A minibinder against a mycobacterial PD-(D/E)XK endonuclease-like domain

The starting design was a 69-residue minibinder that laid its first strand along an exposed strand of the target, a PD-(D/E)XK endonuclease-like domain-containing protein from an unclassified Mycobacterium. All structures and binding outcomes here were computed, not measured.

Target sequence: MLGTAFHEWVQRYFQAEKLFDLDDLPGAMDADRDDRGELEELQNAFAVSPWAARTPIDVEVPFDMMLAGRVVRGRIDAVFADDDGGVTVLDWKTGEPPSTDEELRHNAVQLAVYRLAWARLHDRPVSSVRAAFHYVRSGRTVVPDGLPDEDALIALLAAQPGGEEVAQLSR

Starting binder sequence: GYFYIIIPMPNGVLLLPMPDDDDMTEEDIEEVKEEFYESFEELGFDVEELEDMSLEELQELTIEYLANQ

A model of the two together, with the target as the first chain:
């Protein structure tokens, strides 16, 4: 899986950046032969991004939070300090930007969850936490307008006993 | 990143995976599967029947289980 291999590589990129200059990161060996050139293109595109040149506050941040009587558990890709003392939560995307409203909603919900999770983990106002996608192929960082707030996320989780709302979140 | 949802049930918990293989490492996938097996064992499932399923198949199983409650 190209995206799986890229996420494994970027994980090690930031860990290794703390210690060494890293031309020889593993990860390319996990791609099949047909994907090897595409993985290298993703890695090269990421390496010239503004995020690759910065040191994140944290990477692969686990979270576990209660929302609408359910536990929402997962992992945030990376968190960077902002100039005003807040933070930006980054989610790396290896595919194309969304082309449908359903895809847009799915991605926005992901960021909203990560934003809320970070805010709760660190006892910070949600307003101090920004969230963005970085589309690795294009090099674009996108800050979505109108991310669902906590009340909207609660409504999404509570609206469908039996899980239909959750199925939409997985897309 | 990724997330998944743990739904309280009368006899335990039900784990709803949110598969996005492009956002997960192999270690992430294995961790989520282990929690899935624990939750479904509490609900009376035989874990050996689940071990070969992908996260997408496990998600579908969870949705079907909820639909039949």
């Amino acid at each position: 899986m190209l995206g799986t291999a890229f996420h494994e590589w970027v994980q090690r990129y930031f860990q290794a950046e703390k210690l060494f200059d890293l031309d020889d990161l593993p990860g390319a060996m996990d791609a099949d032969r047909d994907d090897r050139g595409e993985l290298e293109e993703l890695q090269n595109a990421f390496a010239v991004s503004p995020w690759a040149a910065r040191t994140p506050i944290d990477v692969e941040v686990p979270f576990d939070m209660m929302l609408a009587g359910r536990v929402v558990r997962g992992r945030i890709d990376a968190v960077f300090a902002d100039d005003d003392g807040g933070v930006t939560v980054l989610d790396w995307k290896t595919g194309e930007p969304p082309s449908t409203d359903e895809e847009l909603r799915h991605n926005a919900v992901q960021l909203a969850v990560y934003r809320l999770a970070w805010a709760r983990l660190h006892d910070r106002p949600v307003s101090s936490v920004r969230a963005a996608f970085h589309y690795v192929r294009s090099g674009r960082t996108v800050v979505p307008d109108g991310l669902p707030d906590e009340d909207a996320l609660i409504a999404l989780l509570a609206a469908q006993p039996g899980g239909e709302e959750v199925a939409q979140l997985s897309r | 990143g990724y997330f998944y949802i743990i739904i309280p049930m009368p006899n335990g918990v039900l784990l709803l995976p949110m598969p996005d293989d492009d956002d997960m490492t192999e270690e992430d996938i294995e961790e989520v599967k282990e929690e899935f097996y624990e939750s479904f064992e509490e609900l009376g499932f035989d874990v050996e029947e689940l071990e070969d399923m992908s996260l997408e198949e496990l998600q579908e199983l969870t949705i079907e289980y909820l639909a039949n409650q």

Binder Y2, Y4 and I6 paired through their backbones with target R75, R73 and V71, while binder F3 rested against target F63, Q110, V113 and Y114. Further along the binder, an acidic loop met the target's first helix, and D28, E31 and E35 formed salt bridges with the target arginines R75 and R73. Each round mutated the binder and was compared with the parent sequence, the best design up to that point.

1. D21E gave a predicted gain and was carried forward. Residue 21, in the binder's acidic loop, kept its backbone hydrogen bond to target T4 and added packing against target M1. The extra methylene of glutamate may have made that surface easier to reach.

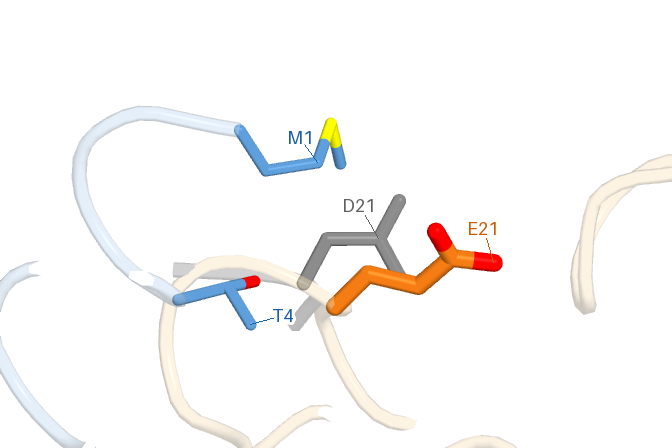
D21E beside target M1 and T4, with the old side chain gray, the new one orange and target residues blue. Here and below, any dashes link polar atoms that lie close in one sampled model; the text goes by what most predictions agree on, which may be fewer bonds.

2. P19Y/E21D/F36Y/S39A produced a large predicted loss. The binder could no longer be placed reliably. Of these positions only 21 had touched the target steadily, and aspartate had been tolerated there at the start, so the changes to the binder's loop at 19 or its first helix may have mattered more.

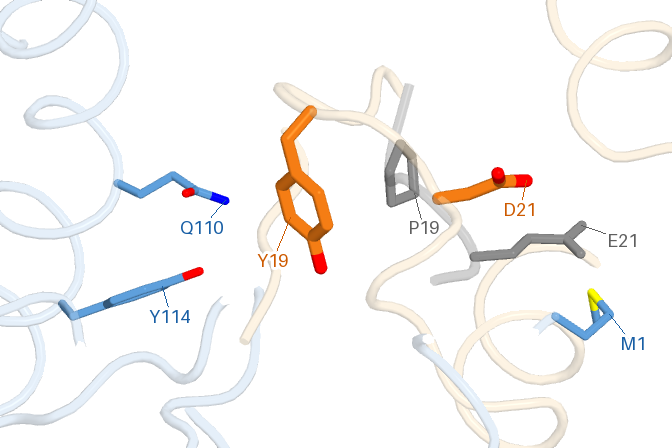
E21D and P19Y with target M1, Q110 and Y114.

3. I7V/D28N/Q59H/L66I improved predicted binding and became the parent sequence. The smaller binder V7 only grazed target R70, against which isoleucine had packed. Neutralizing binder D28 gave up a salt bridge to target R75 but removed a like charge near target E60. Binder positions 59 and 66, in the third helix, made no lasting contact, and no single mutation could be credited.

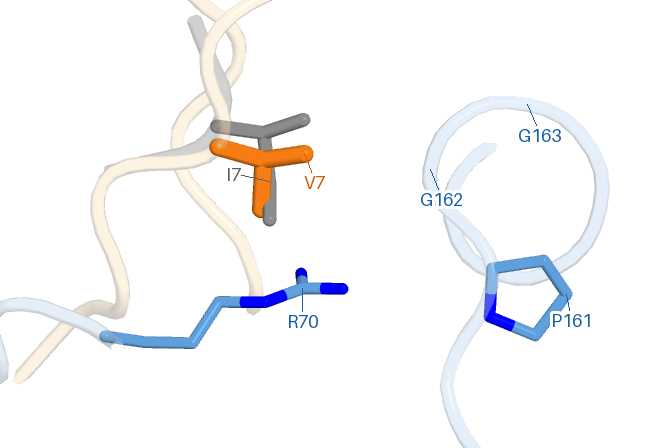
I7V with target R70, P161, G162 and G163.

4. With F3L/I5E/L16A/D23S, computed binding went down sharply. Binder L3 no longer reached target Y114, A16 lost the packing on target V166, and S23 lost the salt bridge to target K93. Binder E5 paired with target R70 but left target L157, so the new charge pair apparently could not offset the lost contacts.

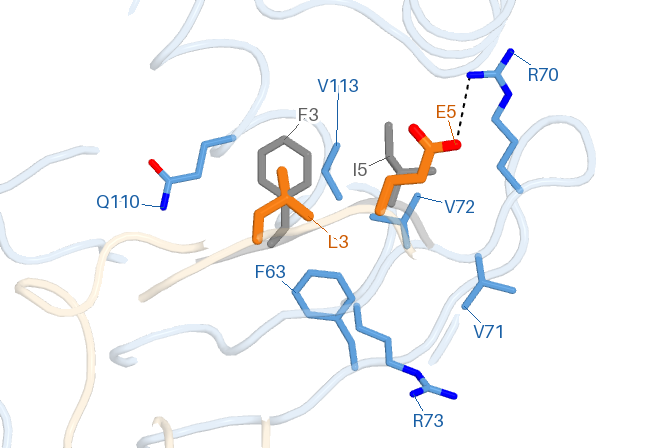
F3L and I5E among target F63, R70, V72, R73, Q110 and V113.

5. I6G/L14G/D22S/E35K was predicted to diminish binding greatly. The binder shifted, with G6 keeping its backbone pairing to target V71 but offering no side chain to pack there. Binder S22 lost its hold on target G3, and K35 put a positive charge beside target R73 where a salt bridge had been. Glycines in both binder strands may also have loosened the sheet.

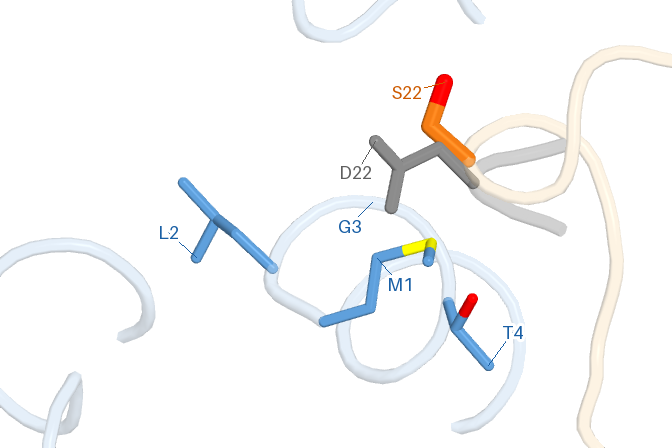
D22S near target M1, L2, G3 and T4.

6. A large predicted loss followed G1K/L14V/T25N/E31R. The binder adopted a different pose, losing the backbone hydrogen bonds from G1 to target D77, D91, Q110 and Y114, the packing of T25 on target H7 and E8, and the salt bridge from E31 to target R75. Lysine may not have fitted the enclosed N-terminal site, and arginine at 31 would be expected to repel its former partner.

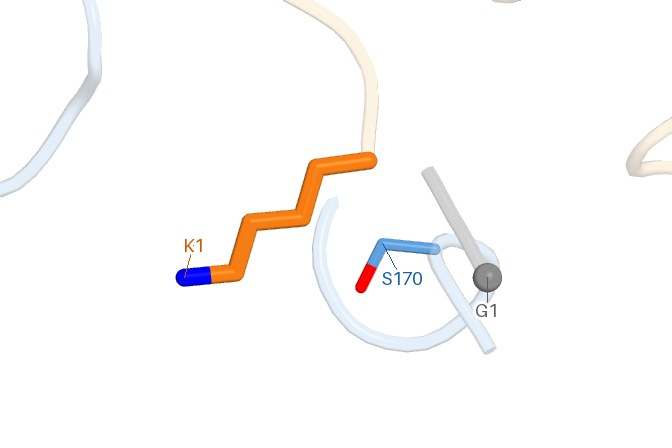
G1K with target S170, the old binder laid onto the new pose.

7. F3N/I6V/D22V/E27Q greatly reduced predicted binding. No dependable pose emerged. Asparagine would fill the largely hydrophobic site of binder F3 poorly, and valine at 22 could not make the side-chain hydrogen bond to the backbone of target G3, although neither effect was isolated.

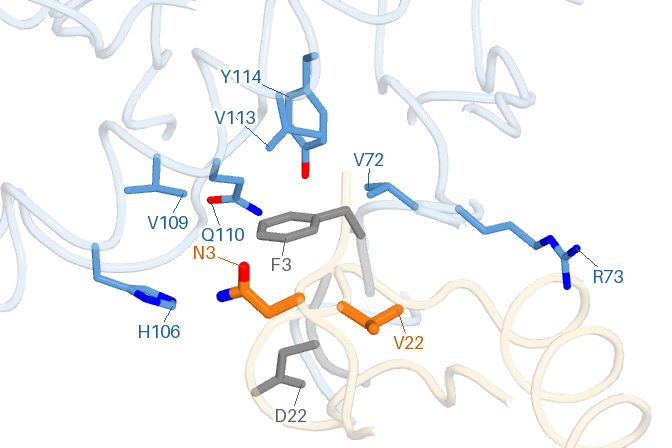
F3N and D22V with target V72, R73, Q110, V113 and Y114, the variant laid onto the earlier design's pose.

8. Computed binding fell steeply for F3Y/E21V/N28K/E35Q. The binder's position was again uncertain. Its first helix had gained a lysine near target R75 and lost the acid that paired with target R73, plausibly spoiling the charge match. The effects of the added hydroxyl at 3 and the valine at 21 could not be separated from this.

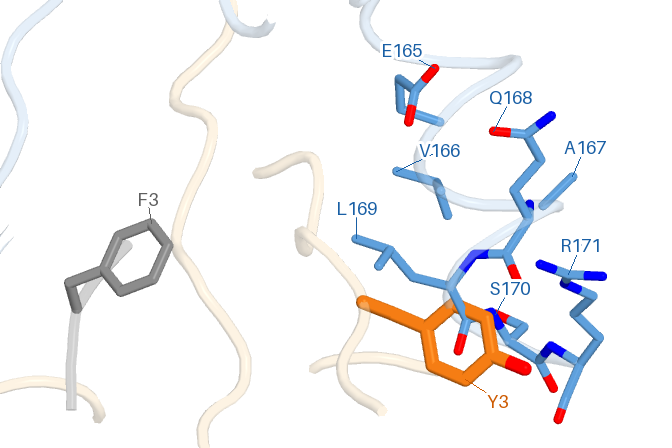
F3Y with target residues E165 to R171, the variant laid onto the earlier design's pose.

9. Y4E/I6E/V7E/L16N also brought a large predicted loss. The model found no convincing placement. Clustered glutamates in the binder's pairing strand, together with a polar replacement for L16, which had packed on target V166, may have destabilized the sheet despite the target arginines nearby.

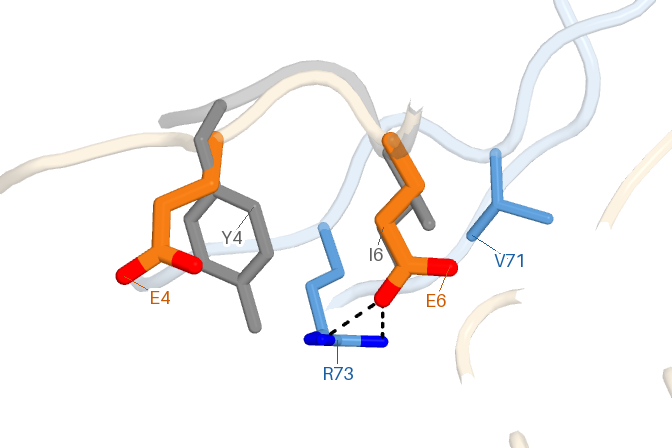
I6E and Y4E beside target V71 and R73.

10. For D23N/T25Q/E26D/E35W, predicted binding was much reduced. Binder N23 and W35 gave up the salt bridges to target K93 and R73, and the shorter D26 withdrew from target E8. Binder Q25 gained a hydrogen bond to target Q11, which seemingly did not compensate.

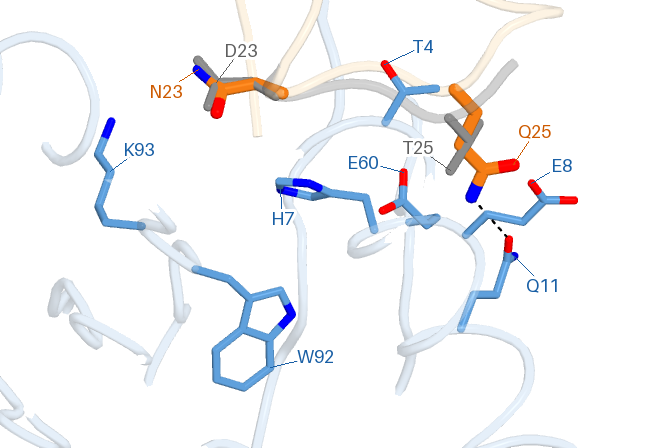
T25Q and D23N with target T4, H7, E8, Q11 and K93.

11. V7L/L14P/E21D/E51R sent computed binding far down. The contacts explained little: binder L7 still only brushed target R70, D21 kept the bond to target T4 and even packed on target M1, and positions 14 and 51 stayed off the interface. Proline, which lacks a backbone NH, may have disrupted the binder's second strand.

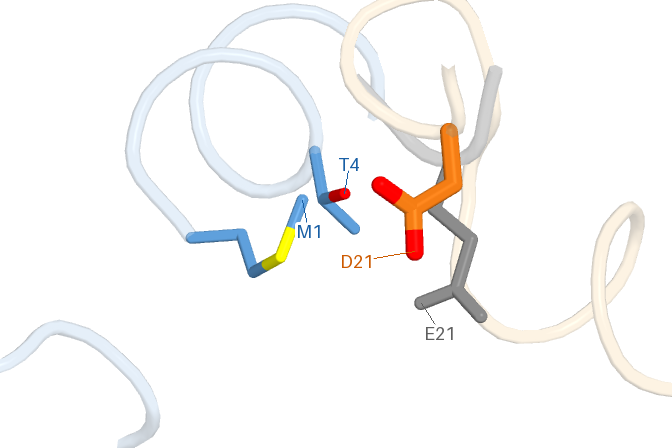
E21D beside target M1 and T4.

12. I6E/P19T/N28D/I29V was predicted to boost binding and became the parent sequence. Binder E6 kept the backbone pairing and packing with target V71 while adding a salt bridge to target R73 and a backbone hydrogen bond to target R70. Binder T19 packed on target Q110, D28 restored the salt bridge to target R75, and V29 remained marginal. Closer charge matching may have helped, and the glutamate at 6, also present in round 9, was evidently acceptable in this setting.

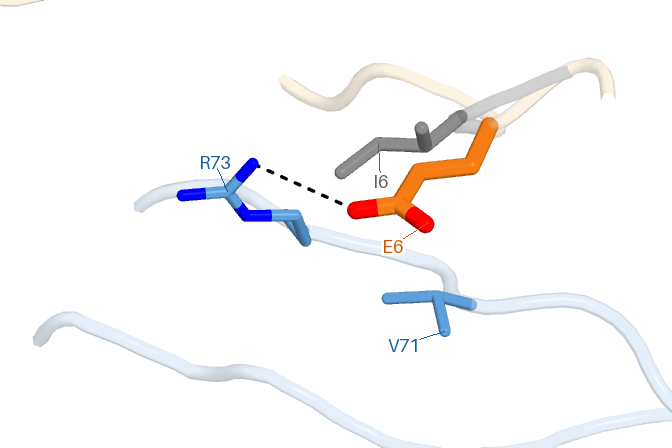
I6E beside target V71 and R73.

13. Y2E/F3M/I5Y/E26Y led to a large predicted loss. No pose could be assigned with confidence. The binder had lost the rings that packed on target G74 and R75 and around target F63, while a bulkier tyrosine replaced I5 near target L157. Reshaping so much of the pairing strand probably outweighed the change at 26.

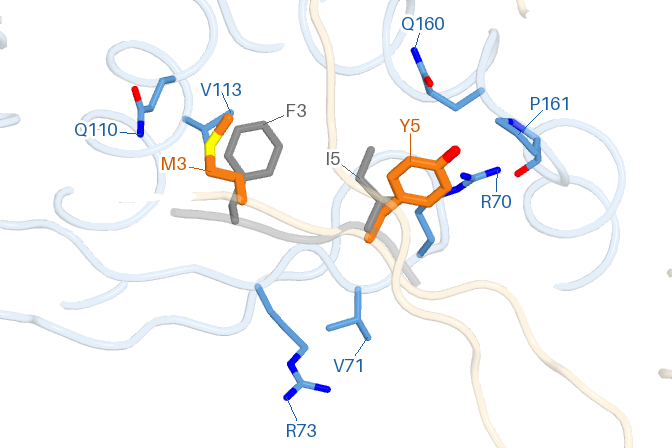
F3M and I5Y with target R70, V71, R73, Q110, V113 and Q160.

14. Predicted binding was greatly reduced by F3L/M18F/E21Q/D22E. The pose shifted, with binder L3 losing target Q110 and F18 moving against target V72, V113, L156 and L157. Binder residues 21 and 22 left the target's N-terminal region, suggesting that the new hydrophobic packing came at the expense of the acidic loop's grip.

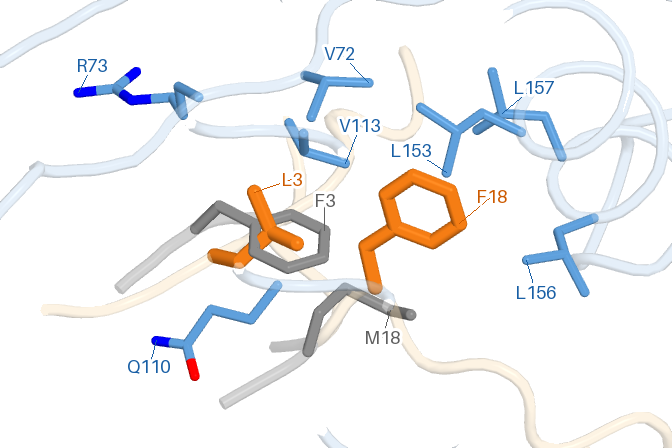
F3L and M18F with target V72, Q110, V113, L153, L156 and L157.

15. F3A/D28R/E35D/I66W caused a steep predicted loss. The binder had no well-defined placement. Alanine at 3 would leave the site by target F63 mostly empty, and arginine at 28 would face target R75. The shorter acid at 35 and the bulky tryptophan at 66, near target P161, may have contributed.

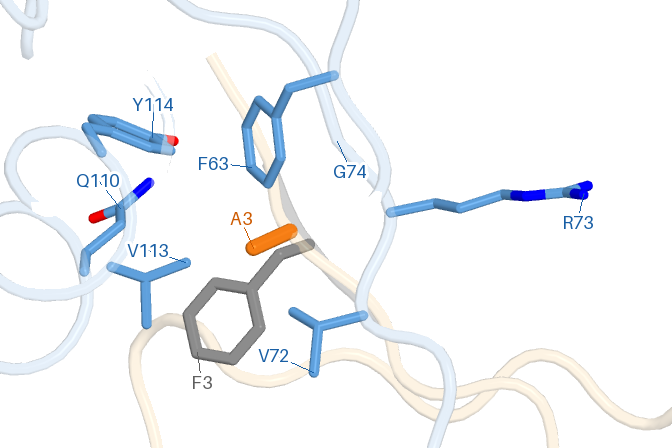
F3A with target F63, V72, Q110, V113 and Y114.

16. Under Y4I/P8A/M24L/A67E, computed binding went down. Binder I4 kept its backbone pairing with target R73 and packed against it, while the other mutated positions stayed peripheral. Elsewhere, binder E31 lost its salt bridge to target R75 and E27 its backbone hydrogen bond to target E8, so the cost may have been indirect.

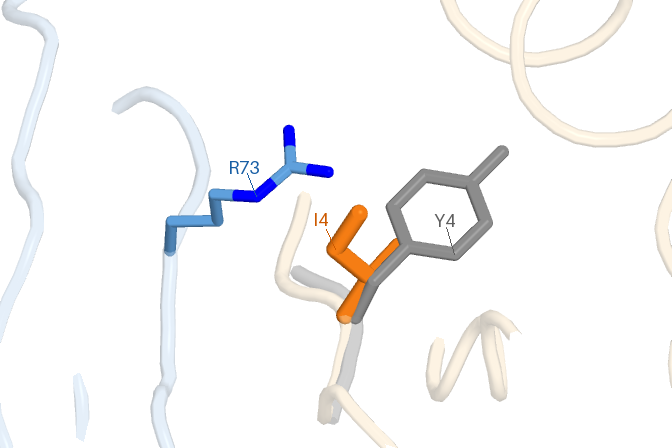
Y4I beside target R73.

17. F3Y/Y4E/L16N/E35P gave a predicted loss. Binder Y3 kept the phenylalanine's contacts and added target V109 and Y114, and E4 stayed paired with the backbone of target R73. However, binder N16 left target P161, and both E6 and residue 35 lost their salt bridges to target R73. These losses, or proline in the binder's first helix, offered a likelier explanation than the tyrosine.

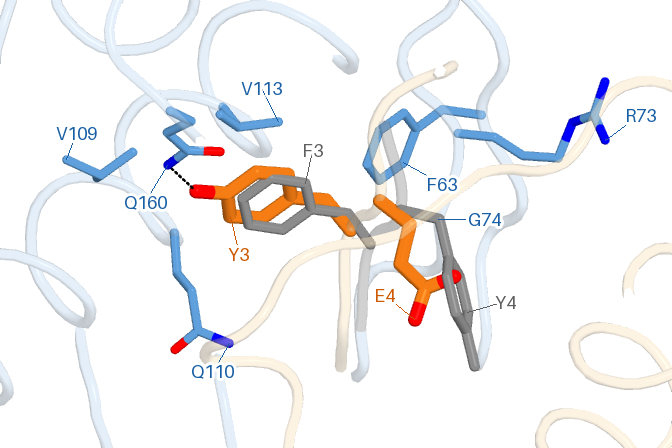
F3Y and Y4E with target F63, R73, V109, Q110 and V113.

18. Y2L alone was predicted to diminish binding greatly. Binder L2 retained the packing on target G74 and R75 and the backbone bonds to target R75 and Y114, although binder E27 lost its bond to target E8. The contacts did not account for so large an effect, but the flat aromatic ring may have covered the glycine and arginine better than a branched side chain could.

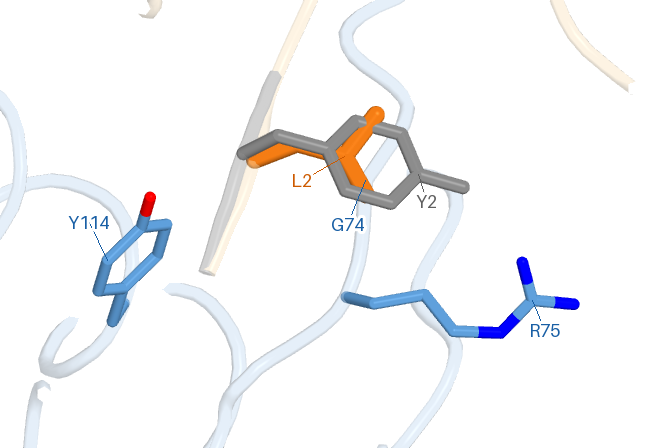
Y2L with target G74, R75 and Y114.

The best design was that of round 12, which showed a large predicted gain over the start and a confidently modelled interface. It carried I6E/I7V/P19T/D21E/I29V/Q59H/L66I, with position 28 back to aspartate.

Final binder sequence: GYFYIEVPMPNGVLLLPMTDEDDMTEEDVEEVKEEFYESFEELGFDVEELEDMSLEELHELTIEYIANQ

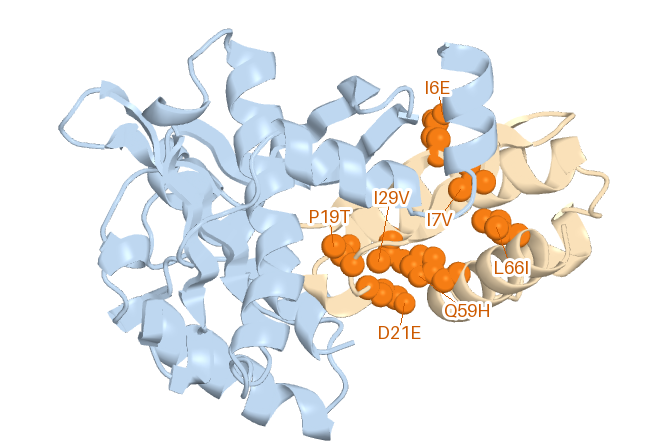
The final complex, with the target pale blue, the binder pale orange and side chains differing from the start as orange spheres.

For this target, the predictions favored a binder strand paired with target V71 to R75, with glycine at position 1, tyrosine at 2, phenylalanine at 3 against target F63 and V113, and a hydrophobic residue at 5 near target L157. They also favored acids at binder 6 and 35 for target R73, at 28 and 31 for target R75 and at 23 for target K93, although asparagine was tolerated at 28. In the binder's loop, glutamate at 21 and aspartate at 22 suited the target's N-terminal region. Only the preferences at 2 and 21 rested on single mutations. The combined mutations argued against smaller or non-aromatic residues at 3, positive charges facing the target arginines, clustered acids in the pairing strand, and glycine or proline within the binder's strands or proline within its first helix.